# Minibinder edits against an aminoglycoside phosphotransferase domain-containing protein

Target sequence: MGKVKIDAHLVEKLIAEQFPQWQSLPIHPVAQSGWDNRTFHLGEEMVVRLPRHKEYEPQIEKEYQWLPWLSKQLSFQITRPIVLGKPSLAYPWHWSINHWIEGESASRQNIHDIKCFAGALGKCLKEFQSLDAKGGPLAGAHNFYRGGSLNAYDHEMQLAIPKIKNSQEQSLAASLWQESLSSEWRLRPVWVHGDLAVGNILVSNGRLHAFIDFGQLAIGDPACDLVIAWNFFSSEERAMFKNEVQLDNDTWIRALGWALWKTLCWPIKGTNVKQVLHEIYTDYNALK

Starting binder, 63 residues: DKQEMVDVVRKRRVYRLLDALNELNEDADYDAEVKNGIVYLFDNGKIVEVLTIEELMDRLGWP

Structure prediction before any mutation:
Amino acid sequence: MGKVKIDAHLVEKLIAEQFPQWQSLPIHPVAQSGWDNRTFHLGEEMVVRLPRHKEYEPQIEKEYQWLPWLSKQLSFQITRPIVLGKPSLAYPWHWSINHWIEGESASRQNIHDIKCFAGALGKCLKEFQSLDAKGGPLAGAHNFYRGGSLNAYDHEMQLAIPKIKNSQEQSLAASLWQESLSSEWRLRPVWVHGDLAVGNILVSNGRLHAFIDFGQLAIGDPACDLVIAWNFFSSEERAMFKNEVQLDNDTWIRALGWALWKTLCWPIKGTNVKQVLHEIYTDYNALK
Amino acid sequence: DKQEMVDVVRKRRVYRLLDALNELNEDADYDAEVKNGIVYLFDNGKIVEVLTIEELMDRLGWP
Repeated sequence: MGKVKIDAHLVEKLIAEQFPQWQSLPIHPVAQSGWDNRTFHLGEEMVVRLPRHKEYEPQIEKEYQWLPWLSKQLSFQITRPIVLGKPSLAYPWHWSINHWIEGESASRQNIHDIKCFAGALGKCLKEFQSLDAKGGPLAGAHNFYRGGSLNAYDHEMQLAIPKIKNSQEQSLAASLWQESLSSEWRLRPVWVHGDLAVGNILVSNGRLHAFIDFGQLAIGDPACDLVIAWNFFSSEERAMFKNEVQLDNDTWIRALGWALWKTLCWPIKGTNVKQVLHEIYTDYNALK
Repeated sequence: DKQEMVDVVRKRRVYRLLDALNELNEDADYDAEVKNGIVYLFDNGKIVEVLTIEELMDRLGWP
């Protein structure tokens, strides 16, 4: 409830108290931390992850509970927890130490062949979605409803859609959004990453290497993991991705809904919003 | 319930604002509860204001 200052000194204290075998390793902030959690290097092979608020604590526990088993089932790398840190007088929530995974965030500059990467990403997602989901954490408050109902985001869209200047585009956006809200995943829940964007995909030697940051992990509707088709891929690359992930047309309608929301409300910095919206509307018209 | 889902998602935005405020003001300890689109704003555990999320964003100059 009170103010929690999360810095390297706090992390040093936590390590000395709970994992003294590592207290001699250097600790320093990771260059780009996410919004929900602070992260720190611990030596060269580990990373420390501390939630900023109580509402983010379930991300830590969920990652520790599920990622070890998931990582053993997959042909590609994902975040691998080592230990779960406990609440204490110094820090009131669970926290974690994970293996550091080498690589750089995906970009068009560091990928050798973007079409091949798109195909590989589709295969990785298909593999992830194929894993046994029994007993997994259903989409809900813990992951901000990623892989759940798009209704969780409807208030933001009711504010955003009327601001679209072009009336034909506004009507198209409203139509897409309503159709996506009325569509549902009818199969068993599947594993979803929940925040699959280029910042959470690591590239090594020009190729897809790992997924990181499973704070939004859930079982549910895979549509939310398809937004990267518009956020990153050109039309040809998107076609490669679609071909490999092999999902039904209704799921792609909901993916367009997720993409529309992301592009209108939370675009990645530097996004050509007008161009991305044009491609979303083009693909929606082709599927109707 | 749809409003409960919306409140969960919108509280995440509120926390980003509060994190910025708490970093700027050493004496503040802002926290919030969000229900039915209403922010119950606390400073050091005491309710100091009740407003909509939009009103909070406007008051703080958030675009």

The binder's first helix lies across the site. Its early turns meet target F144, Y145 and the helix bearing A152 and H155. Its middle meets target W35, D36 and W266, and farther along, binder D19 and E23 pair with target arginines.

All structures and outcomes here come from computation, not experiment. Each mutant is built on and compared with the reference, the best design so far.

## M5→S and R16→F

Together, M5→S and R16→F have a neutral influence on predicted binding. In the first helix, serine keeps target Y145 and A152 but no longer reaches S149 or N151. Phenylalanine keeps target W35 and adds W266. A loss may offset a gain, or neither may matter much. The starting design remains the reference.

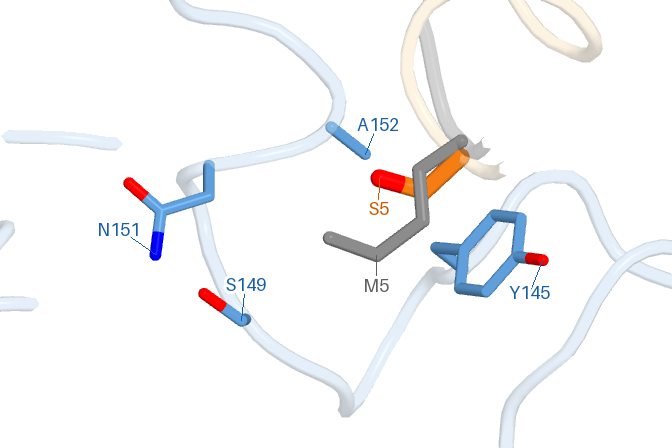
Binder M5→S, old side chain gray and new orange, with target Y145, S149, N151 and A152 in blue. Dashes in these pictures mark polar contacts in a single prediction; the text counts only contacts that most of the models share.

## V6→E and R59→L

The predicted change in binding for V6→E with R59→L is an increase. Like valine, E6 rests against target A152 and H155, but it also hydrogen-bonds to the H155 backbone, which may outweigh repulsion from nearby D154. Binder position 59, in the second helix, has no lasting target contact either way. E6 is the likelier contributor, though it is not isolated. Both edits carry forward.

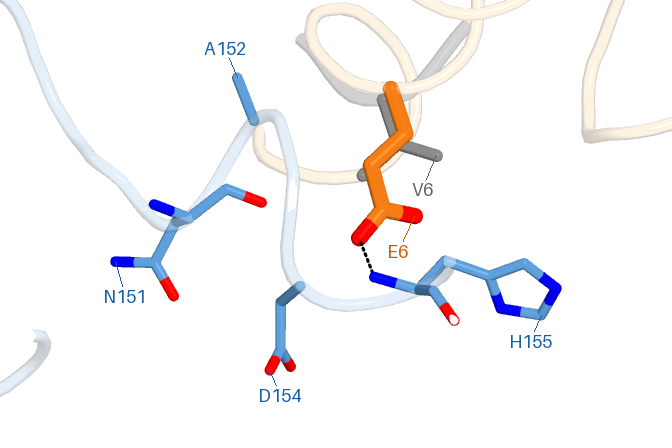
Binder V6→E beside target N151, A152, D154 and H155.

## R12→P and D19→S

R12→P with D19→S: a worse binder, by prediction. Proline retains target F144 but loses arginine's salt bridge to D36 and contact with Y56, and it may distort the first helix. Serine only grazes target R52, whereas aspartate forms a salt bridge there and a hydrogen bond to H53. Either edit could be responsible, and neither is kept.

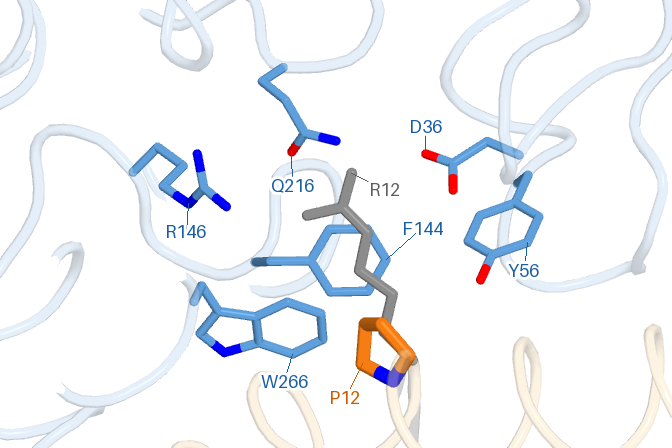
Binder R12→P among target D36, Y56, F144 and R146.

## M5→Q and A28→K

Once M5→Q and A28→K are introduced, modelled binding weakens. Glutamine keeps target Y145 and A152 but loses N151, and its amide may suit that surface less than methionine does. In a binder loop, A28 brushes target K3, while K28 finds no steady partner, perhaps because the lysines repel. The reference stands.

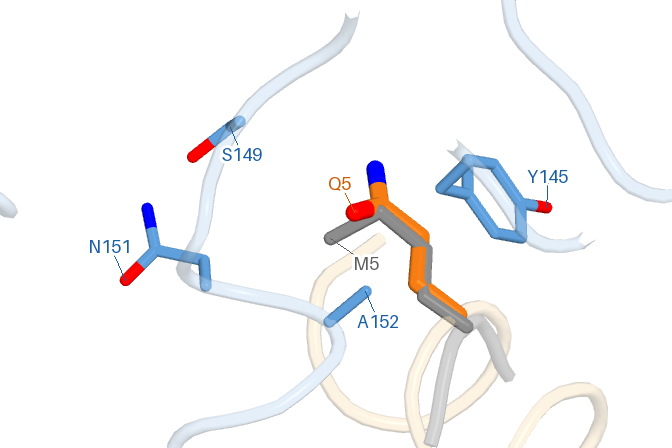
Binder M5→Q beside target Y145, S149, N151 and A152.

## I53→F

The I53→F mutant's computed affinity appears far higher than the reference's. Isoleucine makes no stable target contact from the second helix, but phenylalanine reaches target H155 and L159. Binder W62 also settles against target E156 and L159. The added nonpolar packing plausibly outweighs the loss of binder E54's hydrogen bond to target H155. F53 joins the reference.

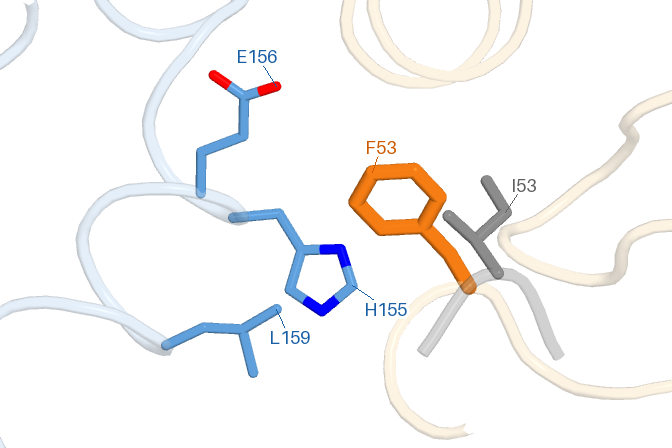
Binder I53→F with target H155, E156 and L159.

## E23→Q

The predicted outcome for E23→Q is a binder likely on par with the reference. Late in the first helix, glutamate forms salt bridges with target R38 and R52, while neutral glutamine only skims R38. These bridges seem to add little, possibly because water competes for the charges. E23 stays.

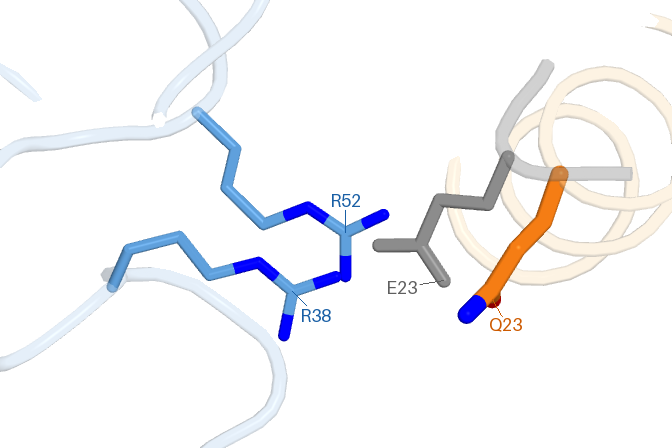
Binder E23→Q near target R38 and R52.

## M5→I and V9→M

Within the first helix, M5→I and V9→M are predicted to disfavor binding. The branched I5 loses target S149 and N151. M9 keeps target Y153 and trades A152 for F144, while binder K2 loses its salt bridge to target D154. The altered shapes may seat the helix less well. Both edits are dropped.

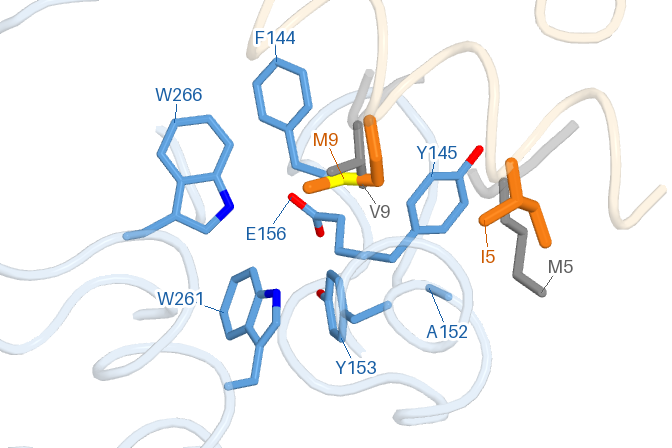
Binder V9→M and M5→I with target F144, Y145, A152 and Y153.

## Y15→R and R16→V

For Y15→R with R16→V, computed binding increases. Midway along the first helix, R15 gives up tyrosine's contact with target E55 but stays against H53 and gains a hydrogen bond to it. V16 touches target W266 as well as W35, and a nonpolar side chain plausibly suits these indole rings. The contributions cannot be separated, and both edits enter the reference.

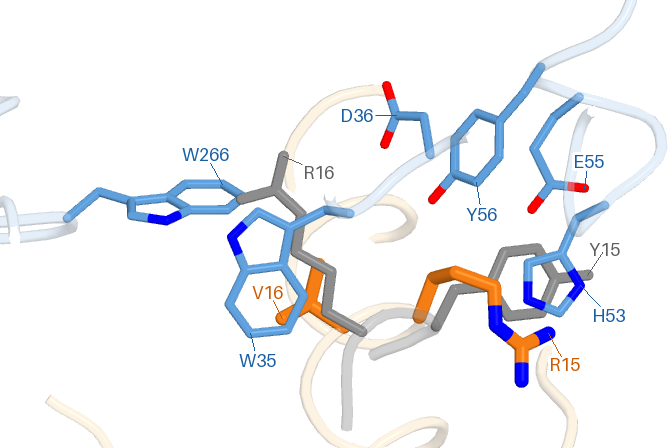
Binder Y15→R and R16→V with target W35, H53, E55 and W266.

## M5→I and D19→P

M5→I with D19→P: a far worse binder in the prediction. I5 loses target S149. P19 abandons aspartate's salt bridge to target R52 and hydrogen bond to H53, and proline lacks the amide hydrogen that a regular helix needs. Position 19 is the stronger suspect, although I5 also appears in an earlier unfavorable pair. Neither edit is retained.

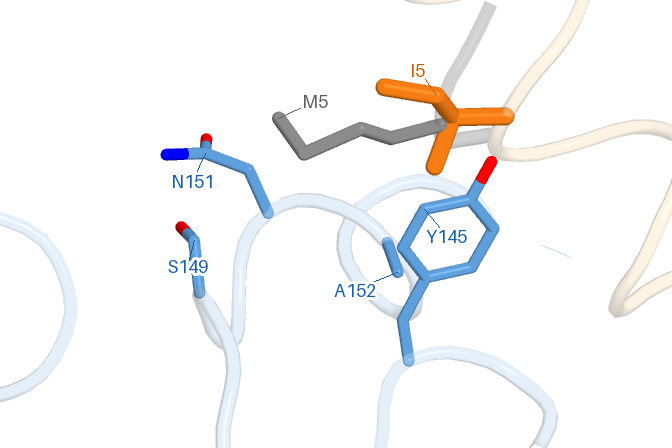
Binder M5→I beside target Y145, S149, N151 and A152.

## P63→W

Once P63→W is introduced, the binder is expected to bind more weakly. At the binder's C-terminus, tryptophan keeps proline's contacts with target A160 and K163 and adds L159. Elsewhere, binder D19 loses its hydrogen bond to target H53 but gains a backbone one to R52. These contacts do not explain the decline. P63 stays.

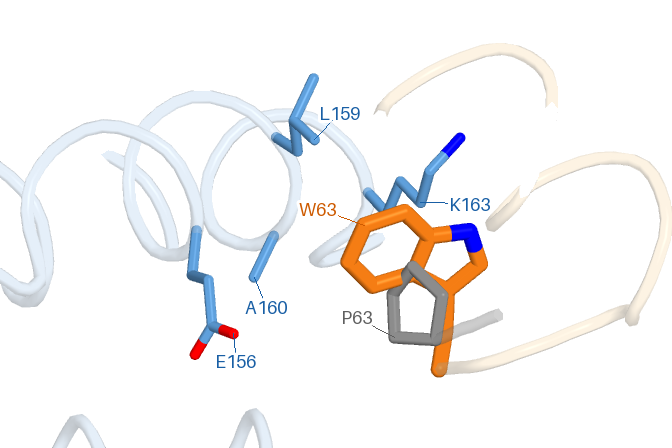
Binder P63→W near target E156, L159, A160 and K163.

## V9→F and A28→Q

With V9→F and A28→Q, modelled affinity appears far lower than the reference's. F9 gains target F144 and Y145 but loses E156, and its bulk may displace the start of the helix. Q28 barely reaches target K3, losing alanine's backbone hydrogen bond. The reference is unchanged.

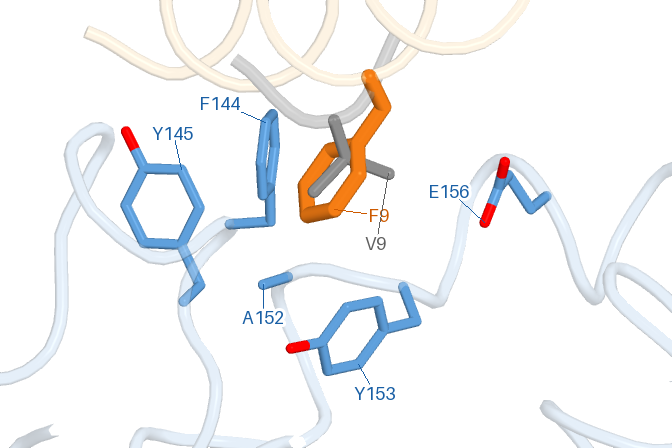
Binder V9→F among target F144, Y145, A152, Y153 and E156.

## E6→W and E54→P

The computed outcome for E6→W with E54→P is binding likely level with the reference. W6 lies against target A152, D154 and H155, and hydrogen-bonds to the backbone of N151 instead of H155. In the second helix, P54 keeps target L159 and adds H155. Relief of charge repulsion may balance the loss of binder K2's salt bridge to target D154. Neither edit carries forward.

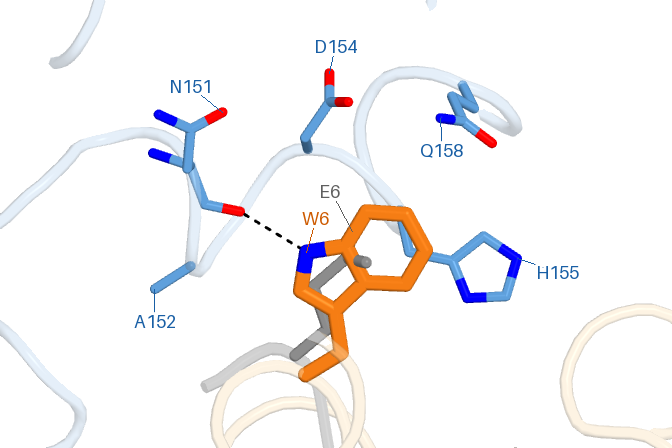
Binder E6→W beside target N151, A152, D154 and H155.

## V9→F and D29→M

V9→F and D29→M strongly disfavor binding in the model. The loop's M29 rests on target K3, as aspartate does. F9 again exchanges target E156 for F144 and Y145, and binder K2 separates from target N151 and D154. That separation is tolerated in the previous mutant, so crowding by the ring seems a better explanation for both F9 results. Both edits are discarded.

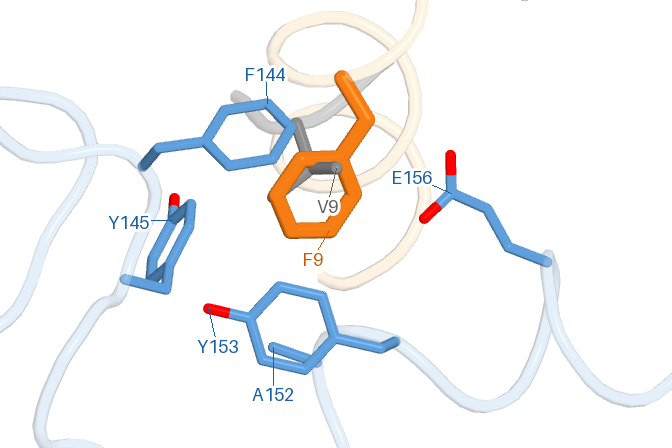
Binder V9→F with target F144, Y145, A152, Y153 and E156.

## V16→F and F53→H

The predicted change for V16→F with F53→H is a large decrease in binding. F16 retains target W35 and W266. Binder H53 only grazes target H155 and loses L159, which binder M57 and W62 also release. Given the gain from I53→F alone, the more polar histidine is the probable cause. The reference holds.

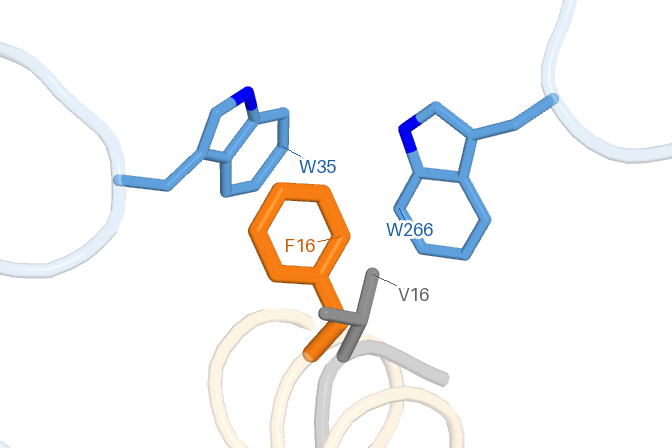
Binder V16→F with target W35 and W266.

## The resulting design and the target's preferences

The best design carries V6→E, Y15→R, R16→V, I53→F and R59→L, and its predicted binding is far better than the starting design's.

Final sequence: DKQEMEDVVRKRRVRVLLDALNELNEDADYDAEVKNGIVYLFDNGKIVEVLTFEELMDLLGWP

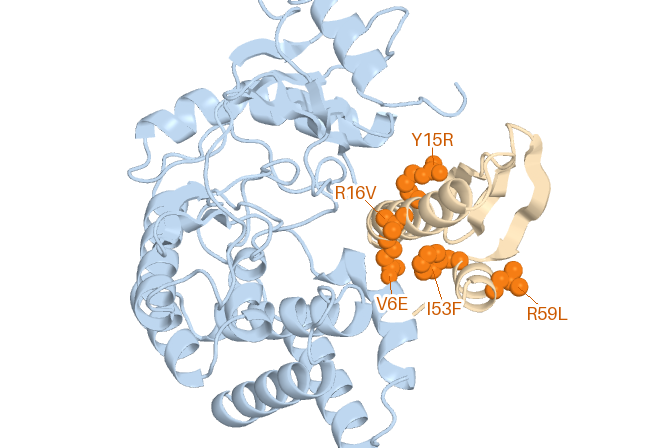
The final complex, with the target pale blue, the binder pale orange and side chains that differ from the start as orange spheres.

The predictions most clearly favor a nonpolar aromatic ring at binder position 53, against target H155 and L159, with binder M57 and W62 sharing the patch. Along the first helix, they favor compact V9 against target A152 and Y153, positive R12 opposite target D36, and acidic D19 opposite target R52 and H53. They also favor R15 hydrogen-bonding to target H53 alongside nonpolar V16 on the target tryptophans. These first-helix preferences are inferred from paired edits.

Binder position 6 accepts glutamate or tryptophan, each bonding to the target backbone, and position 23 can do without its charge. No mutant that replaces M5 comes out ahead. The predictions argue against prolines at 12 and 19, bulk at 9, histidine at 53 and tryptophan at 63, even where a larger side chain touches more of the target.